Mutations in a minibinder directed at a histidine kinase/HSP90-like ATPase domain

The target, a histidine kinase/HSP90-like ATPase domain-containing protein from Planctomycetota, had the sequence: MSHHWIDPKACQSLAILVETVSCALLTQHSSPICVEVDVEPELPVPGDGEKIADLVRNMVGQAIEHMGSKGGELMITAVDSATGVELEIADSGPALEERHTTIPFAAAALGAKVRWQNCPQGGVAATVAFRPQAGASRMAA

The starting 63-residue minibinder had the sequence: GKMTIFNEPALVFSFGEGQFYETIAKGEKVRLEPYTPEQIEELAEKLADHPKFQELYKEWKAN

The two are predicted to dock like this:
């Protein structure tokens, strides 16, 4: 039981997928970073698990790279709305004008929309808007 | 759920649902090993001046 490996591509919970990807990425970087993941555990992965894991890895990886060797903080949240799941990745790094952001290939493959905005208190928030999943839009008010 | 993940260089660990875990990675896959209370106390001494860690340490002690 203590030997249970978590594969982010096989996760059904978006929270667990994001946590797993973030943990693995941090082991590959030496920057002093604190990541906070505040996503409801019941929120399902909103599409193909492999593509979503790839997307999250790229987006979190970009944030880590932009914060540089001094590190910083990441806050990852998600909401389930009538228009689909929105994932937000907010970092404490330099302003958007000092960055070179790239829309991940996986976002196009998922039909997901990506945008970046400066945070009022510093740093940048990346927002990923996923397409509504089958059945979810009829249950959302 | 809320999970906080730290990289204090050379050591990745996390806090969630009242427990601290060491992160063990193999490629993209992860295994979380819960720390013993003794290990958590050692971590708390090492990170005595880390405000976010100390906040979570107080939560852990309170159960």
């Amino acid at each position: 039981m203590s030997h249970h490996w978590i594969d982010p591509k096989a996760c059904q919970s978006l929270a667990i997928l994001v946590e797993t990807v973030s943990c693995a990425l941090l082991t590959q970087h030496s920057s002093p970073i604190c990541v906070e993941v505040d996503v409801e555990p019941e929120l399902p992965v909103p599409g193909d698990g492999e593509k979503i894991a790839d997307l999250v890895r790229n987006m979190v990886g970009q944030a880590i790279e932009h914060m540089g060797s001094k590190g910083g903080e990441l806050m990852i949240t998600a909401v389930d709305s009538a228009t689909g799941v929105e994932l937000e990745i907010a970092d404490s790094g330099p302003a958007l004008e000092e960055r070179h952001t790239t829309i991940p290939f996986a976002a196009a493959a998922l039909g997901a929309k990506v945008r970046w905005q400066n945070c009022p208190q510093g740093g940048v928030a990346a927002t990923v808007a996923f397409r509504p999943q089958a059945g979810a839009s009829r249950m959302a008010a | 759920g809320k999970m906080t993940i730290f990289n204090e260089p050379a050591l990745v660990f996390s806090f969630g649902e009242g427990q601290f875990y060491e992160t063990i990675a193999k490629g993209e896959k992860v295994r979380l090993e819960p720390y013993t209370p003794e290990q958590i106390e050692e971590l708390a001494e090492k990170l005595a001046d880390h405000p976010k860690f100390q906040e979570l340490y107080k939560e852990w002690k309170a159960n």

The site comprised the target's N-terminal segment (His3 to Lys9), a helical face (Glu19 to Thr27), the following loop and strand (through Val37), and Arg57. Binder strand 1 paired with the target strand, while strand 4 lay along the N-terminal segment. All structures and binding outcomes here are in silico predictions, not measurements. Each mutant of the binder was compared with the incumbent, the best design up to that point.

Mutant 1 was p.Ile5Met + p.Leu32Met. Ile5, in strand 1, had packed against target Cys23, Leu26 and Val35, while Leu32, in strand 4, grazed Cys23. The mutant ranked lower than the starting design. Met5 reached target Glu19, Ser22 and Val37 but left Leu26, and Met32 added nothing. A flexible chain may have suited this surface less than branched isoleucine.

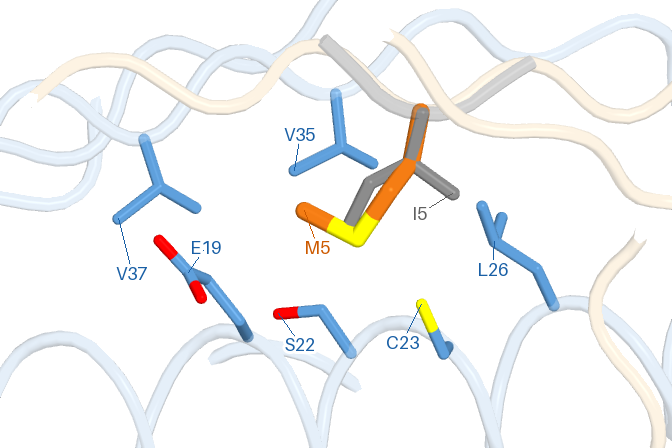
The p.Ile5Met site, with the old side chain gray, the new one orange, and target residues, including Glu19, Cys23 and Leu26, blue. In every panel, a dashed line is a polar contact in that particular model; some don't hold up in repeat predictions, and the text doesn't count them.

Mutant 2 combined p.Met3Gln + p.Phe6Gln + p.Pro9Thr + p.Arg31Asn. The original residues had rested on target Glu19, Cys34, Pro32 and His3/Trp5, respectively. Computed binding went down sharply. No reliable pose emerged, possibly because polar side chains replaced nonpolar packing along strand 1.

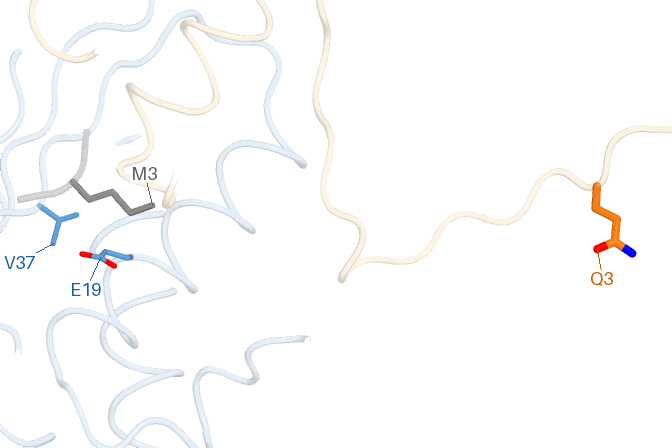
The p.Met3Gln mutation overlaid on the earlier design's pose, with target Glu19 and Val37.

Mutant 3 carried p.Ala10Tyr + p.Arg31Lys. Loop residue Ala10 had no persistent target contact, and Arg31, in strand 4, had lain against target His3 and Trp5. It scored above the starting design and became the incumbent. Lys31 packed against target Ser2, His4 and Trp5, whereas Tyr10 found no stable partner. The slimmer lysine may have fitted better, although neither mutation was tested alone.

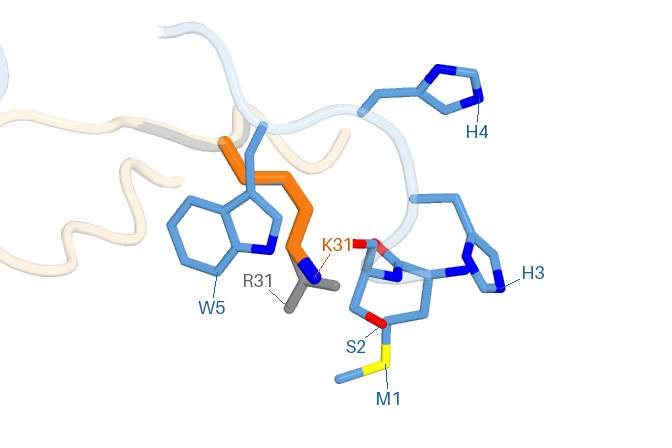
The p.Arg31Lys site beside target Ser2, His3, His4 and Trp5.

Mutant 4 was p.Ile5Leu + p.Lys29Asn + p.Glu33Asn. Ile5 had contacted target Cys23 and Leu26, Lys29 had touched Asp7, and Glu33 had brushed Ser2. The combination was predicted to weaken binding. Leu5 added target Ser22 and Val35, and Asn29 added Ile6, but binder Gly1 lost a backbone hydrogen bond to target Val39. Leucine's lower strand propensity may have outweighed the extra packing.

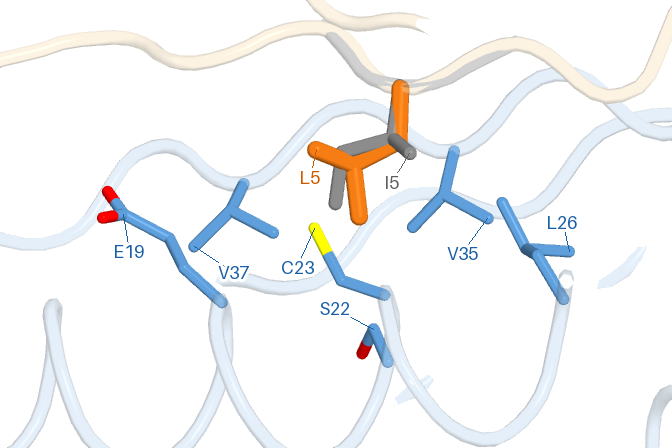
The p.Ile5Leu site among target Ser22, Cys23, Leu26 and Val35.

Mutant 5 introduced p.Ala25Val + p.Glu28Lys + p.Leu32Ala + p.Glu33Leu. Ala25, in strand 3, had packed on target Thr27, and loop residue Glu28 had formed salt bridges with Lys9 and Arg57; the other two made glancing contacts. It ranked far lower, and its placement on the target was uncertain. Putting lysine opposite two positive residues was a plausible cause.

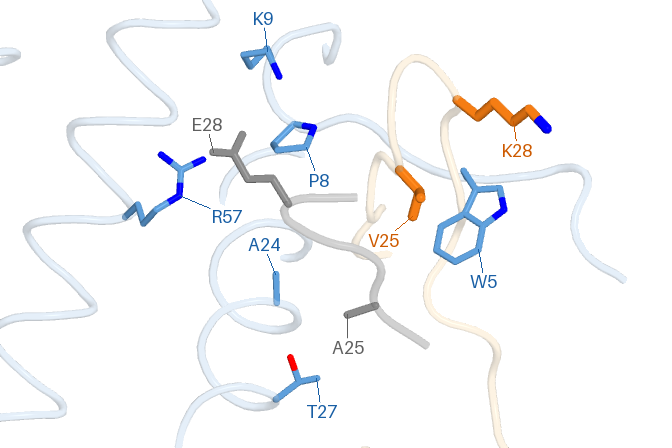
The p.Glu28Lys and p.Ala25Val mutations overlaid on the earlier design's pose, with target Lys9, Ala24, Thr27 and Arg57.

Mutant 6 was p.Phe6Tyr + p.Asn7Leu + p.Glu28Asp + p.Lys31Arg. Phe6 had covered target Cys34, and the Asn7 side chain had hydrogen-bonded to the backbone of target Leu26, His29 and Ser31. Glu28 had held its two salt bridges, and Lys31 had touched target Ser2, His4 and Trp5. The mutant scored far below the incumbent. Tyr6 and Leu7 only skimmed the target, and Asp28 kept both bridges but approached the like-charged target Asp7. Losing Asn7's hydrogen bonds, which leucine's side chain cannot form, probably contributed.

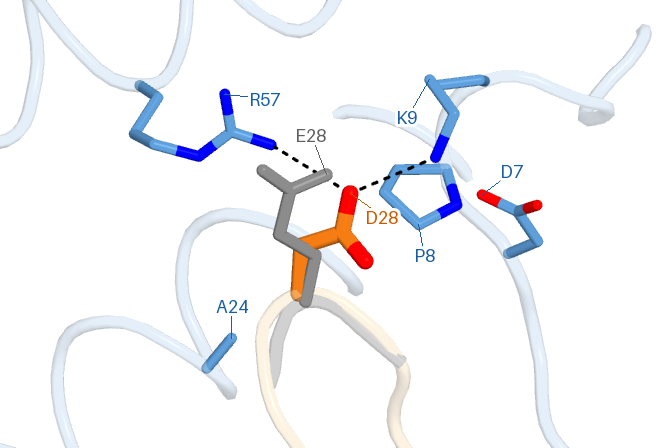
The p.Glu28Asp site near target Asp7, Lys9 and Arg57.

Mutant 7 combined p.Asn7Leu + p.Val30Ile + p.Lys31Arg. Asn7 had bonded to the target loop, Val30 had sat against target Thr20, Cys23 and Ala24, and Lys31 beside Trp5. Computed binding went down steeply. Leu7 now packed along the loop, and Ile30 added contact with target Ile6. Nonpolar packing apparently could not replace hydrogen bonds to exposed backbone.

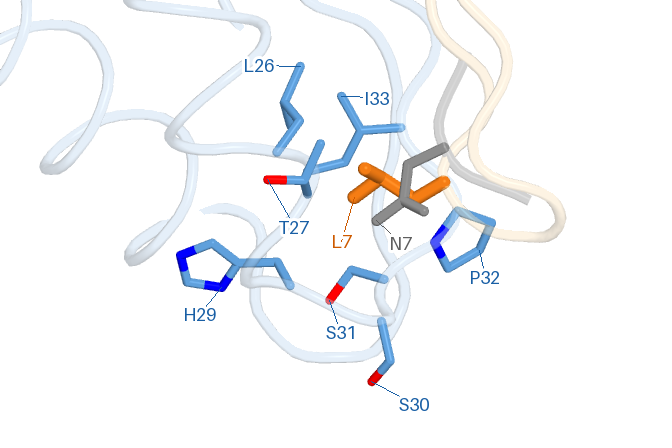
The p.Asn7Leu site with target Leu26, His29, Ser31 and Ile33.

Mutant 8 carried p.Glu28Asp + p.Val30Thr + p.Leu32Phe. Glu28 had bridged target Lys9 and Arg57, Val30 had packed on the target helix, and Leu32 had grazed Cys23. These mutations were predicted to diminish binding greatly. Asp28 lost target Arg57, and Thr30 hydrogen-bonded to the Thr20 backbone but gave up Cys23 and Ala24. Phe32 gained packing on target Ile6 and Cys23, so the shorter acid and the polar threonine seemed the likelier liabilities.

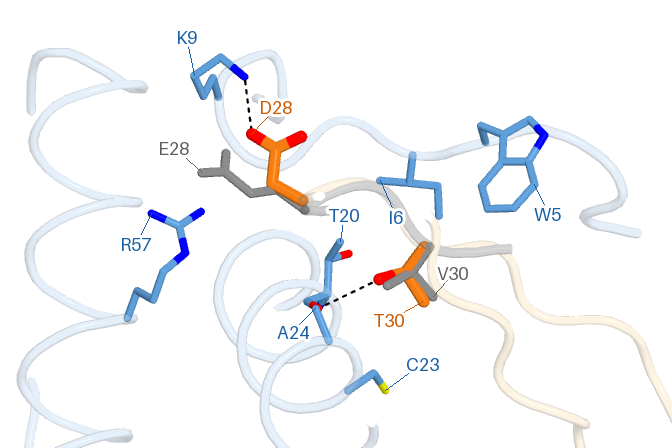
The p.Glu28Asp and p.Val30Thr sites with target Lys9, Thr20, Cys23, Ala24 and Arg57.

Mutant 9 was p.Ile5Met + p.Glu28Tyr. Ile5 had touched target Cys23 and Leu26, and Glu28 had paired with Lys9 and Arg57. It ranked much lower than the incumbent. Met5 shifted as in mutant 1, while Tyr28 packed on target Pro8 and Arg57 without either salt bridge. The larger drop suggested that position 28 needed its charge.

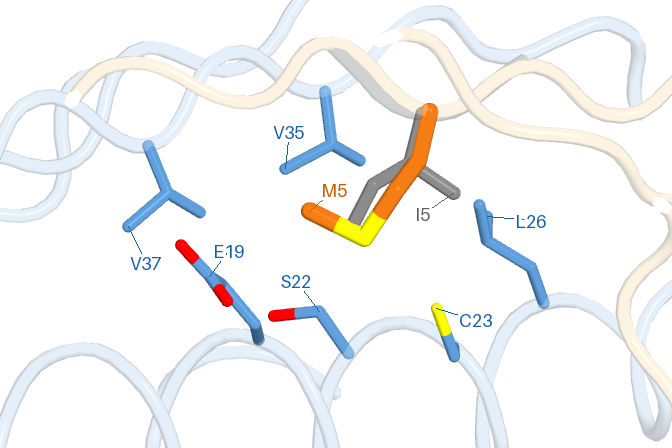
The p.Ile5Met site with target Glu19, Ser22, Cys23, Leu26, Val35 and Val37.

Mutant 10 introduced p.Thr23Gly + p.Lys26Arg + p.Lys29Asn + p.Leu32Phe. In strand 3, Thr23 had contacted target Cys23 and Lys26 had contacted Trp5; Lys29 had touched Asp7, and Leu32 had grazed Cys23. The set was predicted to strengthen binding, and all four mutations were carried forward. Arg26 stayed on target Trp5, Asn29 added Ile6, and Phe32 packed on Ile6 and Cys23. Gly23 made little contact but may have left room for the phenyl ring. Asn29 and Phe32 had each appeared in a lower-ranking mutant, so any benefit depended on the accompanying mutations.

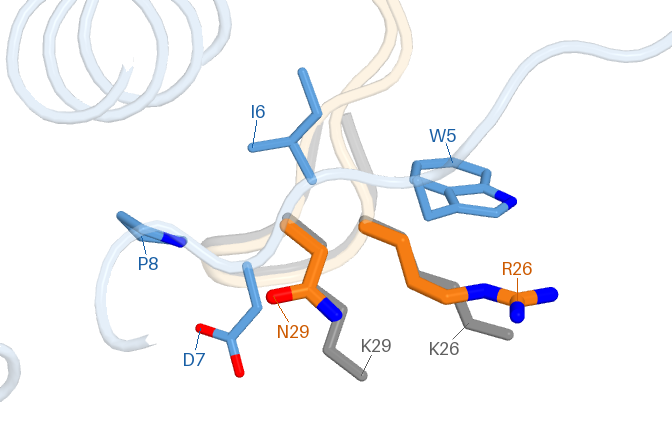
The p.Lys29Asn and p.Lys26Arg sites beside target Trp5, Ile6 and Asp7.

Mutant 11 was p.Gly1Phe + p.Thr4Lys + p.Pro9Tyr + p.Phe32Val. The first three residues had lightly touched the target strand and neighboring loops, while Phe32 had rested on target Ile6 and Cys23. Computed binding went down markedly, and no dependable complex was modelled. Valine may have been too short to replace the ring, though the other mutations could also have been responsible.

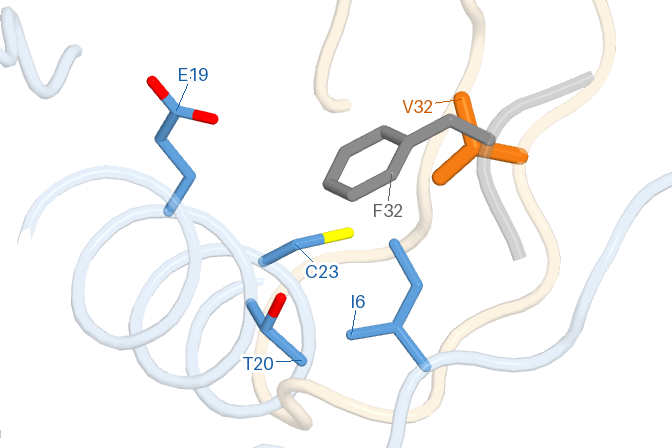
The p.Phe32Val mutation overlaid on the earlier design's pose, with target Ile6 and Cys23.

Mutant 12 combined p.Val12Ala + p.Glu28Asp + p.Asn29Lys. Val12, in strand 2, had packed on target Leu26 and Thr27, Glu28 had bridged Lys9 and Arg57, and Asn29 had touched Ile6 and Asp7. It scored far below the incumbent. Ala12 scarcely reached the helix, Asp28 lost target Arg57 and neared Asp7, and Lys29 kept the same partners. The two shortened side chains probably loosened the fit.

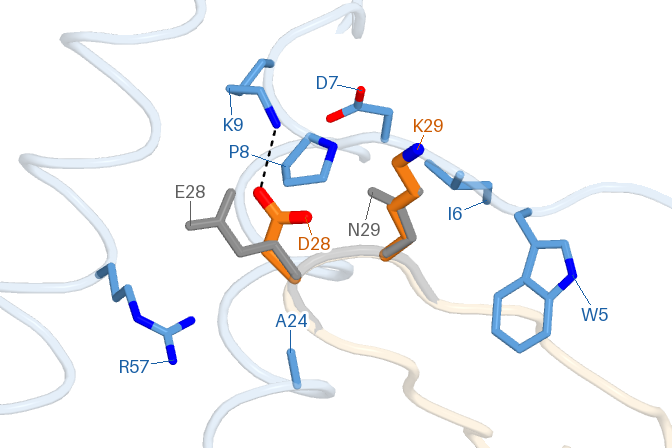
The p.Glu28Asp and p.Asn29Lys sites with target Ile6, Asp7, Lys9 and Arg57.

Mutant 13 carried p.Glu28Asp + p.Glu33Val. Glu28 had engaged target Lys9 and Arg57, and Glu33 had packed on His3. The pair was predicted to weaken binding. Asp28 kept target Arg57 but lost Lys9, and Val33 made no lasting contact. One methylene shorter than glutamate, aspartate seemed to have trouble holding both partners.

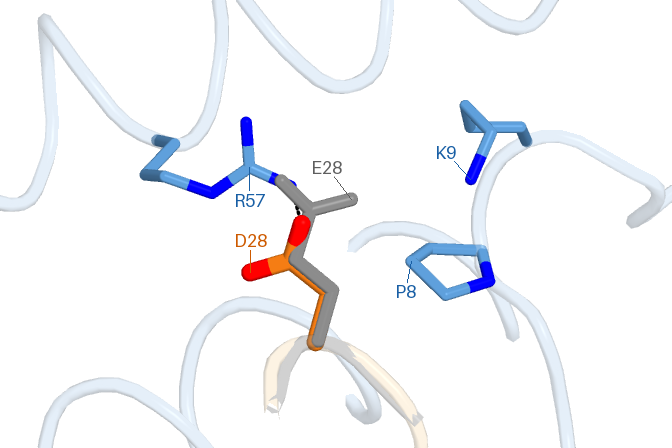
The p.Glu28Asp site with target Pro8, Lys9 and Arg57.

Mutant 14 was p.Met3Leu + p.Thr4Ala + p.Phe6Lys + p.Pro9Tyr. Met3 had packed on target Glu19 and Phe6 on Cys34, while Thr4 and Pro9 were marginal contacts. It ranked far lower and yielded no trustworthy pose. As in mutant 2, altering several strand 1 residues together may have disturbed pairing with the target strand.

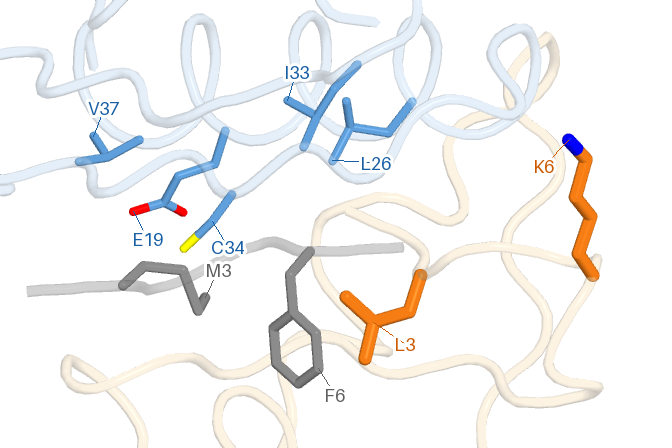
The p.Phe6Lys and p.Met3Leu mutations overlaid on the earlier design's pose, with target Glu19, Cys34 and Val37.

Mutant 15 introduced p.Ala25Glu + p.Lys31Arg. Ala25 had sat against target Ala24 and Thr27, and Lys31 against His3 and Trp5. Computed binding went down substantially. Glu25 kept the same neighbors, and Arg31 added target His4, so lost contacts were not the explanation. Confining a carboxylate against the helix may have been costly.

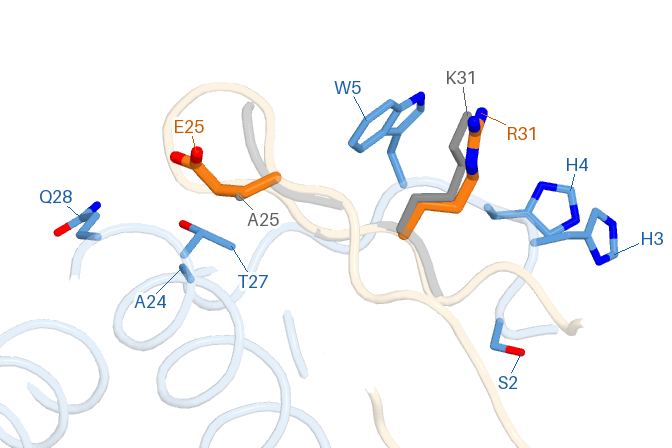
The p.Lys31Arg and p.Ala25Glu sites with target His3, His4, Trp5, Ala24 and Thr27.

Mutant 16 was p.Pro9Gly + p.Pro37Lys + p.Ala48Lys. Loop residue Pro9 had brushed target His29 and Ser30; Pro37, in helix 1, and Ala48, in a loop, had no regular target partner. The combination was predicted to boost binding and became the incumbent. Contacts at these positions were unchanged and did not explain the gain, which might have reflected loop flexibility or overall charge.

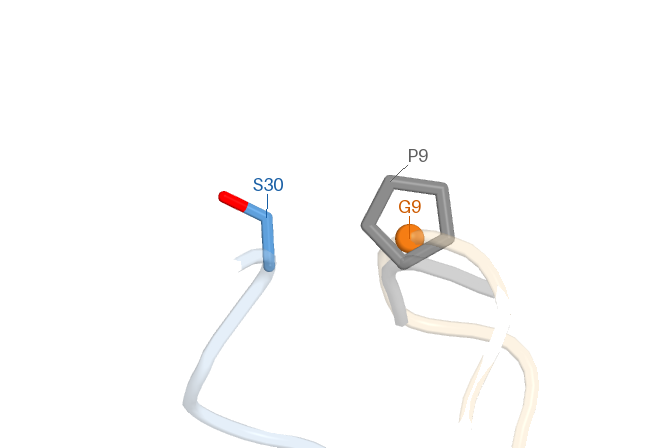
The p.Pro9Gly site beside target Ser30.

Mutant 17 combined p.Thr4Ala + p.Asn29Lys. Thr4 had skimmed target Cys34, Val35 and Glu36, and Asn29 had packed on Trp5, Ile6 and Asp7. It scored far below the incumbent. The nearly identical contacts offered little explanation. Alanine may have supported the strand less well than threonine, or asparagine may have better suited the backbone shape at position 29.

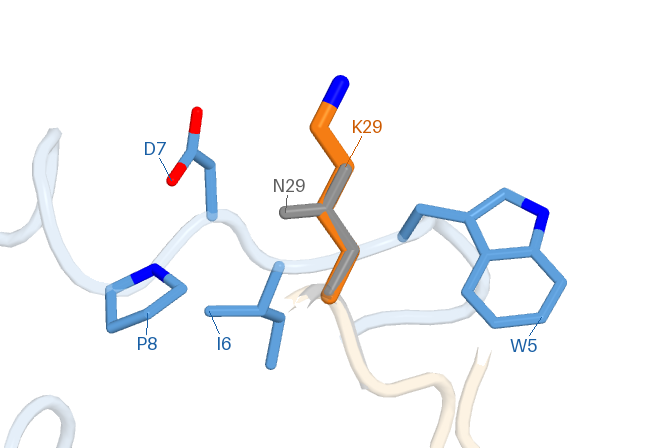
The p.Asn29Lys site with target Trp5, Ile6, Asp7 and Pro8.

Mutant 18 carried p.Phe6Tyr + p.Val12Thr + p.Lys31Ile + p.Lys52Pro. Phe6 had touched target Cys34, Val12 the helix at Cys23, Leu26 and Thr27, and Lys31 the Trp5 side chain. Lys52, in helix 2, had formed a salt bridge with target Glu36. The mutant ranked much lower. Tyr6 and Ile31 gained neighbors, but Thr12 retained only target Thr27, and Pro52 lost the bridge. Those losses, and perhaps helix distortion by proline, were likely contributors.

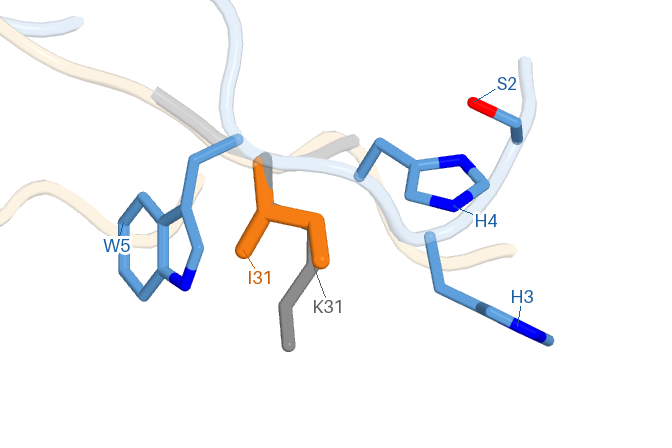
The p.Lys31Ile site with target Ser2, His3, His4 and Trp5.

The best design overall was mutant 16, which accumulated the mutations of mutants 3, 10 and 16. It ranked far higher than the starting design and had a confidently predicted interface. Its sequence was: GKMTIFNEGYLVFSFGEGQFYEGIARGENVKFEPYTKEQIEELAEKLKDHPKFQELYKEWKAN

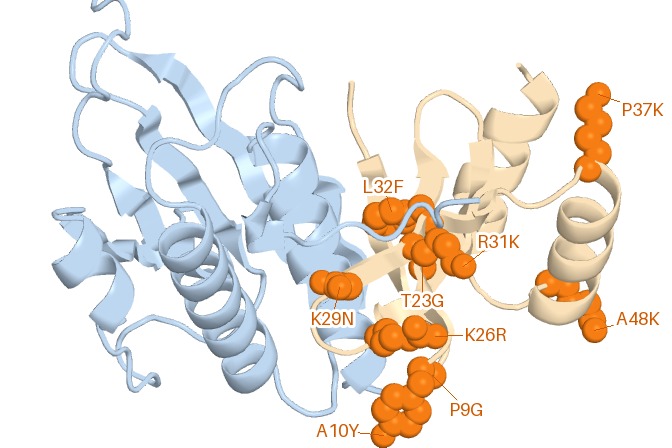
The final complex, with the target pale blue, the binder pale orange, and side chains that differ from the start as orange spheres.

Although no mutation was tested singly, the predictions favored a binder that gripped the target on both sides of its helix. On one side, Met3, Ile5 and Asn7 paired their backbones with target Val37, Val35 and Ile33. The Asn7 side chain bonded to the target's loop backbone, Phe6 covered target Cys34, and Lys52 paired with target Glu36. On the other side, Val30 hydrogen-bonded to target Ile6, Arg26, Asn29 and Lys31 lay against target Trp5, and Glu28 supplied an acid long enough for target Lys9 and Arg57. The helix between them was best met by nonpolar side chains: branched Ile5, Val12 and Val30, small Ala25, and aromatic Phe32 alongside Gly23. Designs fared worse in the predictions when they shortened, neutralized or reversed the charge at position 28, put leucine at 7, made 12, 25 or 30 more polar, or substituted residues 3 to 6.